Researcher: The target is a DUF2247 family protein from Carnobacterium: MKLKNVKLTNIRYNWSTIYVGIEEGYFDETVLTDYAIELMEKGEDSDFINELAWGISKDELPEVMLNIKISYLPEIDETKFEWSFENEKLRYVYLSNLKNESKDNQELLNGITQFYDNHNYPEDMIPFINYMPQDSPSNENDMLKKFNEFLKIEKEKLLG

The starting minibinder is: SILDIDYSGLSDDEKEAIKKVLTKMQKELHKLLKAVKSSGGSPEIAKAIFDMMITIAKVKRMLD

Modeller: Every structure and outcome here is a computed prediction, with no laboratory measurement behind it.

Researcher: The first trial makes binder mutations Phe50→Trp, Ile54→Thr, Ala57→Met and Lys58→Glu. The original residues cover target Ile37, Met40, Glu41 and loop residues Gly43 to Asp45. Determine whether predicted binding rises.

Modeller: No, it falls sharply. The binder relocates, with Trp50 against target Ile126, Met132 and Pro133. Putting Glu58 where lysine pairs with target Glu41 may disfavor the original site.

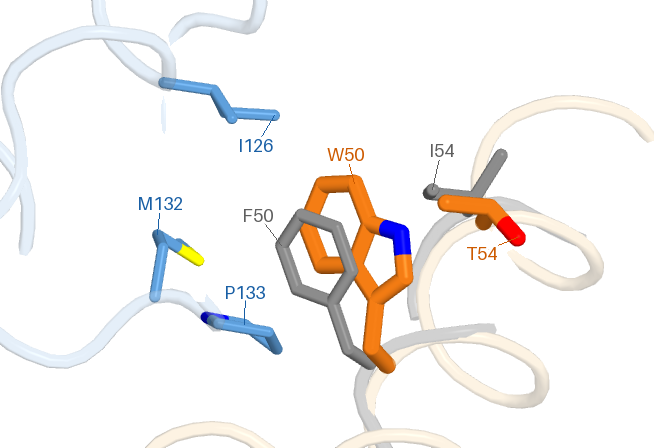
Phe50→Trp and Ile54→Thr (old side chains gray, new orange) with target Ile126, Met132 and Pro133 (blue), the old binder overlaid on the new pose. Dashes in these pictures mark polar contacts in a single prediction; some don't hold up in repeat predictions, and the text doesn't count them.

Researcher: Binder Lys37 forms a salt bridge with target Asp45, and Phe50 lies against that loop and target Met40. Do Lys37→Met and Phe50→Thr cost us anything?

Modeller: Yes, much predicted binding is lost. The binder moves again, bringing Met37 against target Pro133. Removing a charge pair and an aromatic ring together probably releases the loop.

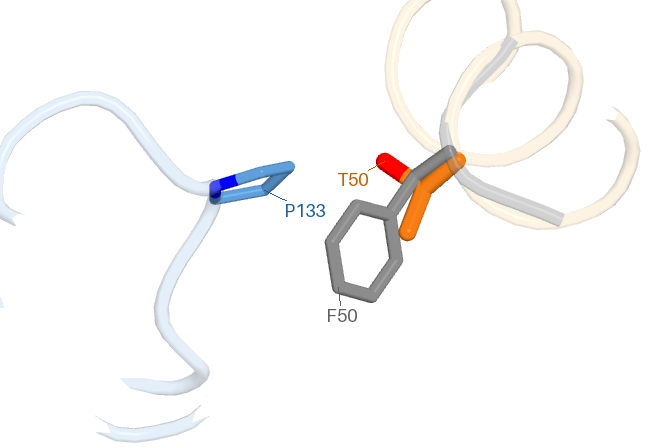
Phe50→Thr with target Pro133, the old binder overlaid on the new pose.

Researcher: Binder Gln26 touches target Ala53 and Trp54, His30 meets target Asp47, Asn50 and Trp54, and Ala57 rests on target Ile37. True or false: Gln26→Asp, His30→Phe and Ala57→Asp would outperform the baseline.

Modeller: False, they are predicted to underperform badly, with no reliable placement. The added carboxylates probably suit this acidic surface poorly.

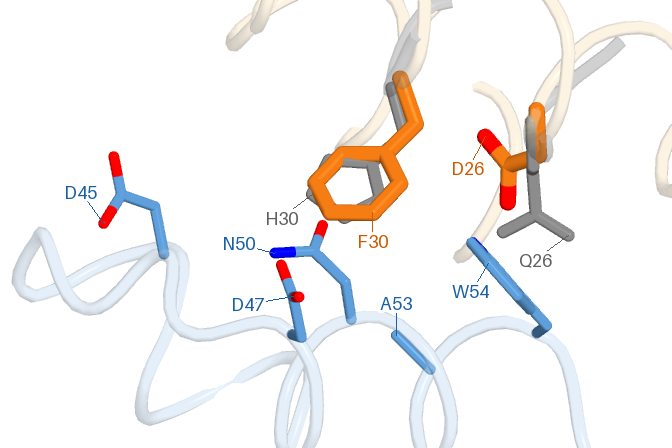
His30→Phe and Gln26→Asp overlaid on the earlier pose, with target Asp47, Asn50, Ala53 and Trp54.

Researcher: Next come His30→Tyr, Leu33→Lys and Glu44→Ala. Of these, only His30 has steady contacts, around target Asp47. Determine whether predicted binding rises.

Modeller: Yes, it rises, and this becomes the baseline. Tyr30 keeps histidine's packing and adds hydrogen bonding to target Asp47, while Lys33 forms a salt bridge with target Asp45. Either could explain the gain, since both complement acidic groups.

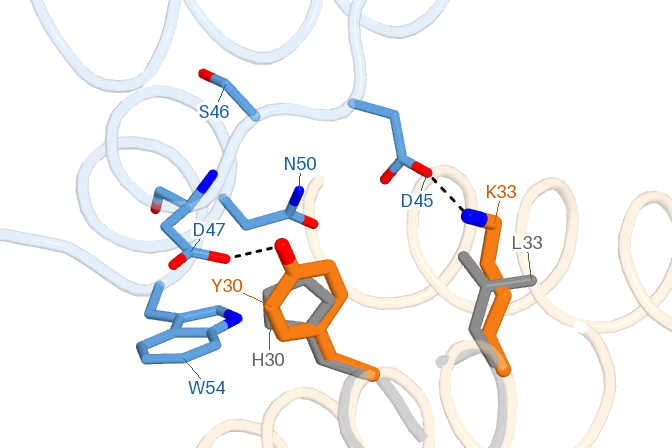
His30→Tyr and Leu33→Lys with target Asp45, Asp47, Asn50 and Trp54.

Researcher: Binder Gln26 and Lys60 hydrogen-bond to the target backbone at Ala53 and Trp54, respectively, and Arg61 pairs with target Asp34. Do Gln26→Leu, Lys60→Ser and Arg61→Ala cost us anything?

Modeller: Yes, predicted binding drops steeply, and no dependable pose emerges. The replacements probably lack the reach or polarity for those bonds.

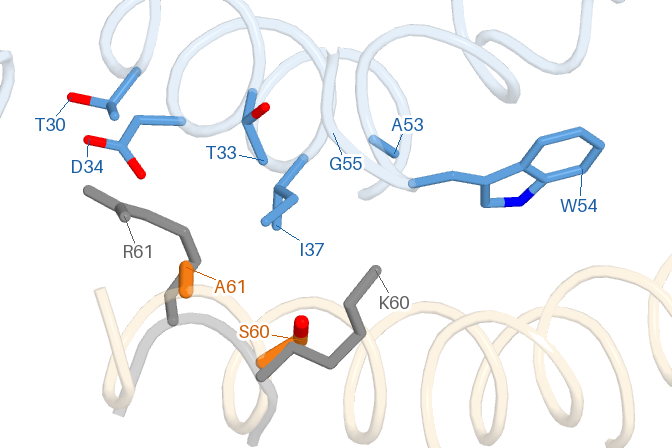
Arg61→Ala and Lys60→Ser with target Thr30, Thr33, Asp34 and Trp54.

Researcher: On the second helix, binder Lys58 and Arg61 pair with target Glu41 and Asp34. True or false: Lys58→Arg with Arg61→His would outperform the baseline.

Modeller: False, predicted binding is far weaker and the placement uncertain. Short, mostly neutral histidine may be a poor partner for aspartate, though Arg58 could also contribute.

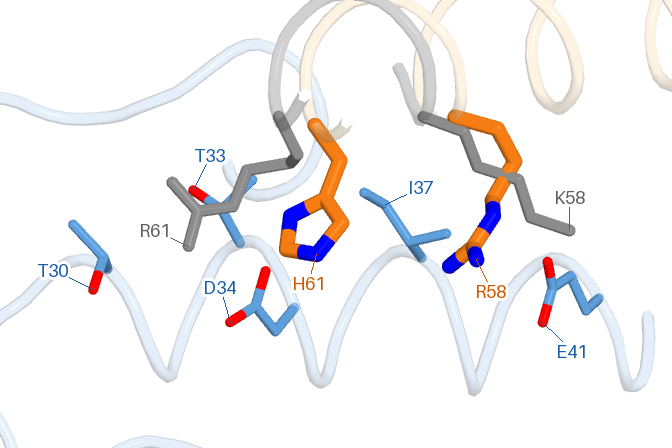
Arg61→His and Lys58→Arg with target Asp34, Ile37 and Glu41.

Researcher: Binder Tyr30, Phe50 and Arg61 engage target Asp47, Met40 and Asp34, respectively. Determine whether predicted binding rises after Tyr30→Trp, Phe50→Leu and Arg61→Tyr.

Modeller: No, it falls a long way, without a trustworthy pose. Separate parts of the interface change together, so the cause is unresolved.

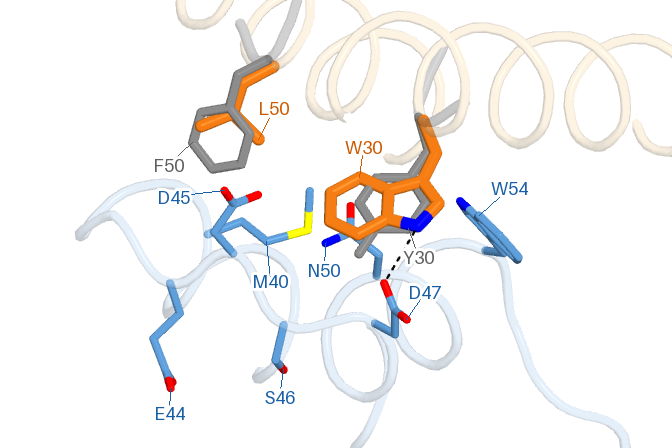
Tyr30→Trp and Phe50→Leu with target Met40, Asp45, Asp47 and Trp54.

Researcher: Binder Met53 rests against target Met40, while Lys47 has no lasting partner. Do Lys47→Gln and Met53→Gln cost us anything?

Modeller: No, the design gains predicted binding, and both mutations carry forward. Gln53 hydrogen-bonds to target Asn50, while Gln47 remains unengaged. Pairing the amides plausibly helps, although this trial doesn't isolate it.

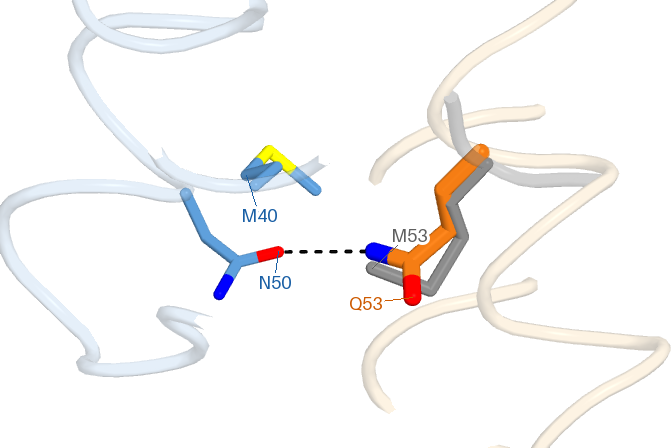
Met53→Gln with target Met40 and Asn50.

Researcher: Binder Tyr30 bonds to target Asp47, Ile54 touches target Met40 and Glu41, and Lys60 bonds to target Trp54's backbone. True or false: Tyr30→Ile, Ile54→Val and Lys60→Arg would outperform the baseline.

Modeller: False, they are expected to underperform. Val54 and Arg60 retain their partners, but Ile30 disengages, and nearby Gln26, Lys27 and Lys34 lose interactions. Despite new contacts around target Trp54, removing the ring may unseat the first helix.

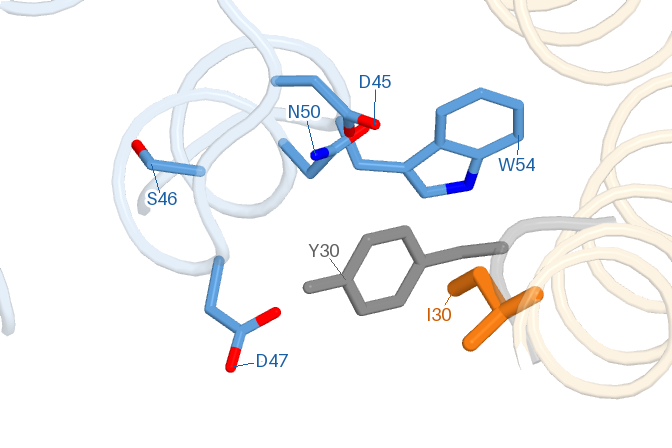
Tyr30→Ile with target Asp47, Asn50 and Trp54.

Researcher: Binder Ile2, in a loop, and Met25, in the first helix, make no steady target contact. Determine whether predicted binding rises after Ile2→Leu and Met25→Glu.

Modeller: No, it stays about flat. Neither replacement engages the target, and the baseline stands.

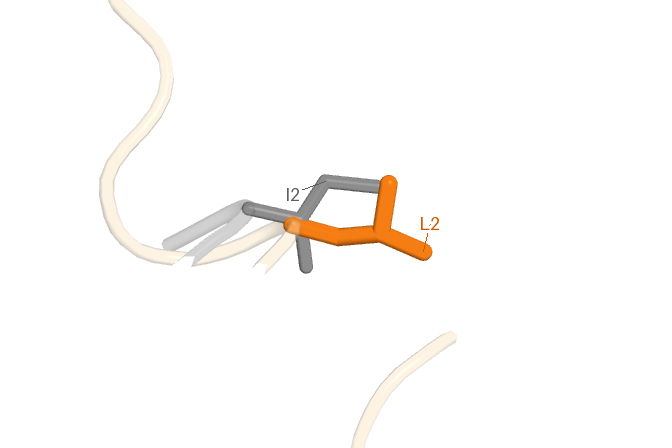
Ile2→Leu, with no target residue close enough to draw.

Researcher: Binder Lys37, Gln53 and Arg61 make polar contacts with target Asp45, Asn50 and Asp34, respectively. Do Lys37→Arg, Gln53→Arg and Arg61→Tyr cost us anything?

Modeller: Yes, the predicted loss is large, and the binder has no convincing position. Tyrosine cannot replace a salt bridge, and Arg53 may crowd the interface.

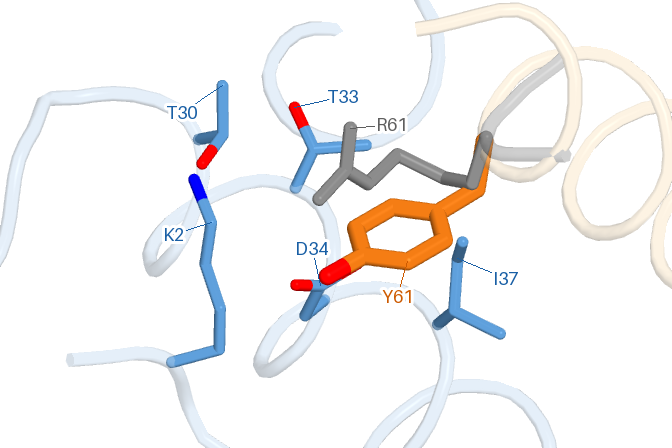
Arg61→Tyr overlaid on the earlier pose, with target Lys2, Thr30, Thr33 and Asp34.

Researcher: Met25→Glu, Ser42→Asp, Val59→Ala and Leu63→Met all change binder residues without steady target contacts. True or false: this variant would outperform the baseline.

Modeller: True, it is predicted to bind better and becomes the baseline. The new residues also stay unengaged, so contacts don't explain the gain.

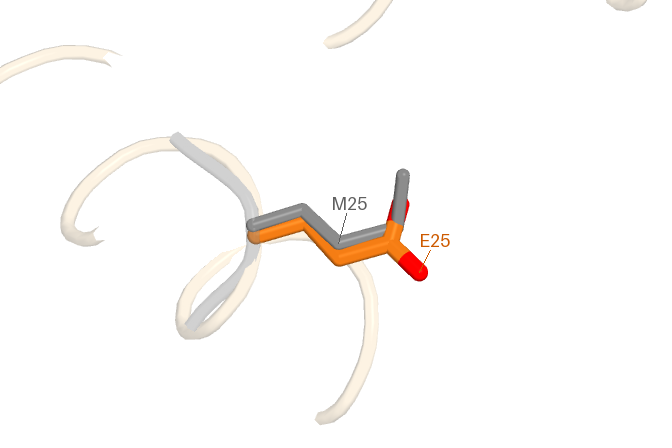
Met25→Glu, with no target residue within drawing distance.

Researcher: Binder Lys27 leans on target Trp54, Phe50 covers target Met40 and the adjoining loop, and Gln53 bonds to target Asn50. Determine whether predicted binding rises after Lys27→Leu, Phe50→Ser and Gln53→His.

Modeller: No, it falls heavily. Leu27 keeps its contact and His53 hydrogen-bonds to target Asn50 and Trp54, but Ser50 loses hold. The missing phenyl ring seems the likeliest cause.

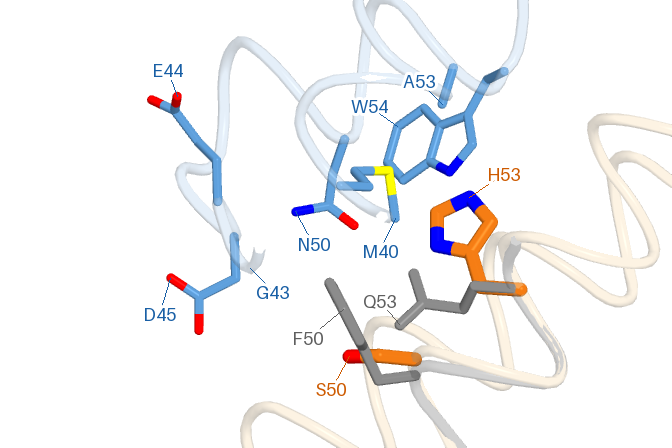
Gln53→His and Phe50→Ser with target Met40, Gly43, Asn50 and Trp54.

Researcher: Binder Lys37 and Phe50 both meet the target loop at Asp45. Do Lys37→Trp and Phe50→Tyr cost us anything?

Modeller: Yes, predicted binding declines. Tyr50 preserves the packing and hydrogen-bonds to the target backbone at Met40 and Glu44, but Trp37 finds no steady partner. The lost salt bridge may outweigh those additions.

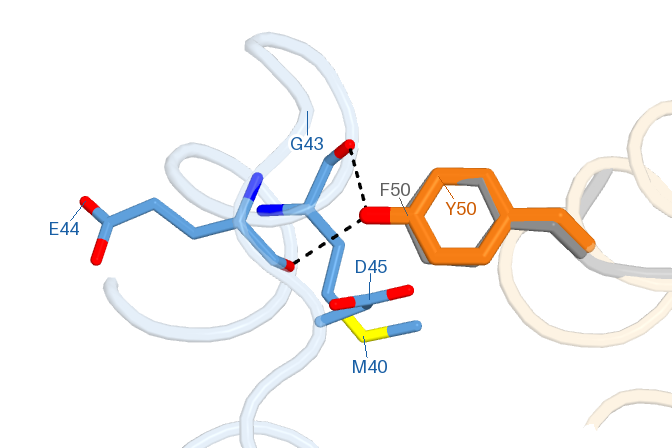
Phe50→Tyr with target Met40, Gly43, Glu44 and Asp45.

Researcher: Binder Gln26 bonds to target Ala53's backbone, while Lys34 and Arg61 pair with target Asp47 and Asp34. True or false: Gln26→Met, Lys34→Arg and Arg61→Ala would outperform the baseline.

Modeller: False, they are predicted to underperform. Arg34 keeps its salt bridge, but Met26 offers only packing, and Ala61 merely grazes target Asp34 and Ile37. Those lost polar bonds probably matter.

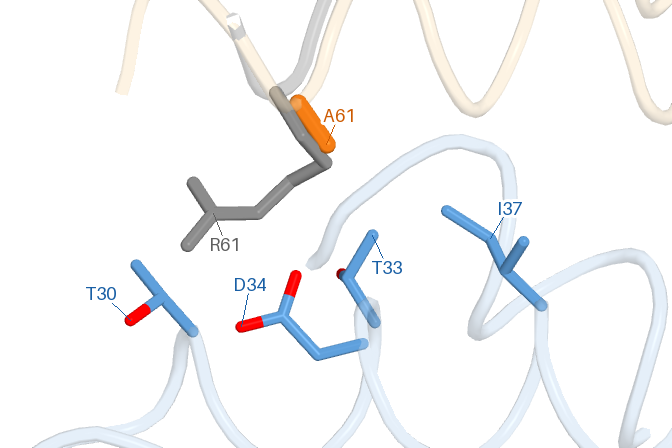
Arg61→Ala with target Thr30, Thr33, Asp34 and Ile37.

Researcher: Binder Thr23 brushes target Trp54, Gln26 bonds to target Ala53, and Lys33 and Arg61 pair with target Asp45 and Asp34. Determine whether predicted binding rises after Thr23→Phe, Gln26→Leu, Lys33→Asn and Arg61→Lys.

Modeller: No, it falls steeply. Phe23 and Leu26 lie against target Trp54, and Lys61 retains the charge pair. That apparently cannot offset losing Gln26's hydrogen bond, Lys33's salt bridge and some of Arg61's packing.

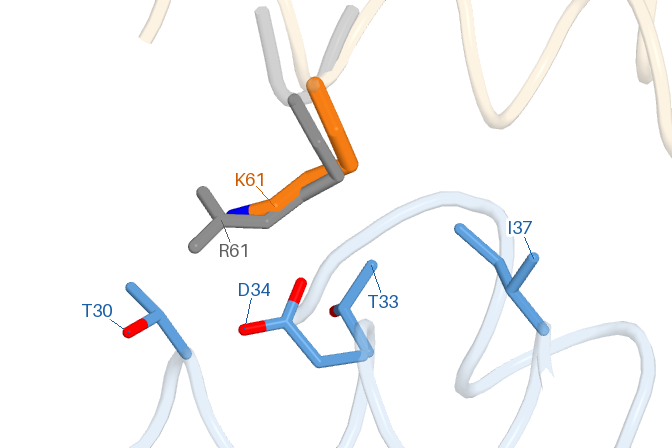
Arg61→Lys with target Thr30, Thr33, Asp34 and Ile37.

Researcher: Binder Lys37 and Arg61 pair with target aspartates, while Ile54 and Ala57 sit against target Met40 and Ile37. Do Lys37→His, Ile54→Leu, Ala57→Glu and Arg61→Gly cost us anything?

Modeller: Yes, a great deal of predicted binding goes, leaving no credible pose. Removing positive charges and pressing a carboxylate toward isoleucine could both hurt.

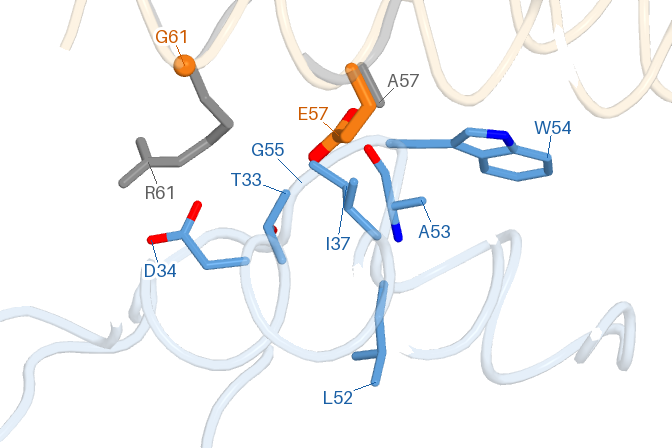
Arg61→Gly and Ala57→Glu overlaid on the earlier pose, with target Asp34, Ile37 and Trp54.

Researcher: Binder Lys27 lies along target Trp54, and Lys33 pairs with target Asp45. True or false: Lys27→Tyr with Lys33→Gly would outperform the baseline.

Modeller: False, modelled binding is much weaker. Tyr27 still meets target Trp54, but Gly33 loses the salt bridge and Phe50 slips off target Gly43. Glycine may both weaken attraction to the loop and loosen the binder's helix.

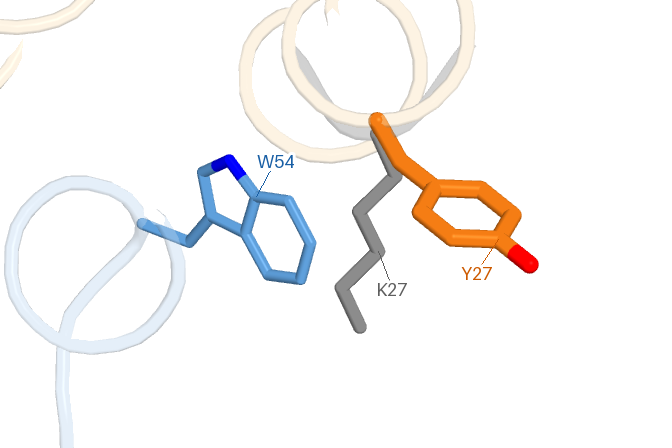
Lys27→Tyr with target Trp54.

Researcher: Binder Gln26, Lys27 and Lys60 surround target Trp54, while Lys33 holds target Asp45. Determine whether predicted binding rises after Gln26→Val, Lys27→Leu, Lys33→Phe and Lys60→Tyr.

Modeller: No, it falls sharply. Val26 and Leu27 touch target Trp54, Tyr60 skims it, and Phe33 rests on target Asp45. Such packing seems a poor substitute for the backbone hydrogen bonds and salt bridge.

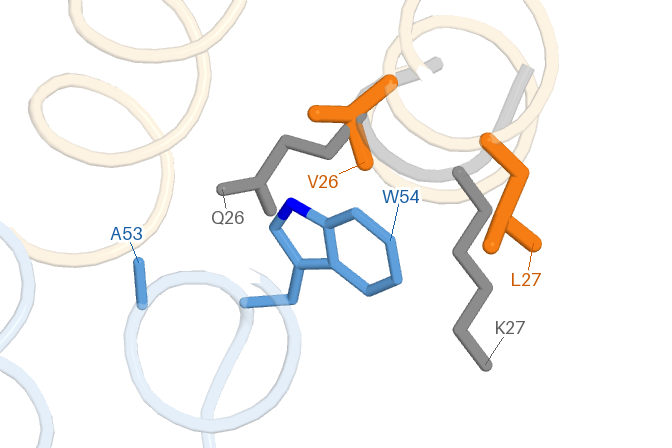
Gln26→Val and Lys27→Leu with target Ala53 and Trp54.

Researcher: Which design is best overall?

Modeller: The one carrying Met25→Glu, His30→Tyr, Leu33→Lys, Ser42→Asp, Glu44→Ala, Lys47→Gln, Met53→Gln, Val59→Ala and Leu63→Met. It has a confidently modelled interface and far better predicted binding than the start: SILDIDYSGLSDDEKEAIKKVLTKEQKELYKLKKAVKSSGGDPAIAQAIFDMQITIAKAKRMMD

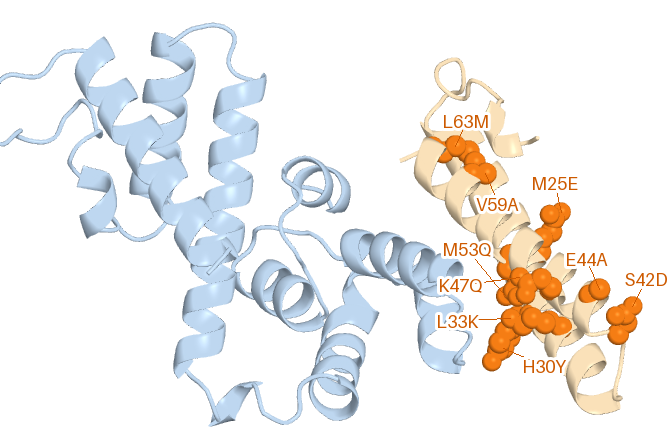
The final complex, with the target pale blue, the binder pale orange and side chains changed from the start as orange spheres.

Researcher: What does this target want from a binder?

Modeller: The predictions favor long, positive side chains facing its acids: Lys33 and Lys37 at target Asp45, Lys34 at target Asp47, Lys58 at target Glu41, and Arg61 at target Asp34.

They also favor a hydrophobic patch, with aromatic Phe50, aliphatic Ile54 and small Ala57 covering target Met40 and Ile37. Hydrogen-bonding side chains complete the face: Tyr30 reaches target Asp47, Gln53 meets target Asn50, and Gln26 and Lys60 hold the target backbone at Ala53 and Trp54.

They argue against placing acids on this face, shrinking the rings at binder positions 30 and 50, or trading polar bonds for hydrophobic bulk. Because every trial combines mutations, each single-position preference remains an inference.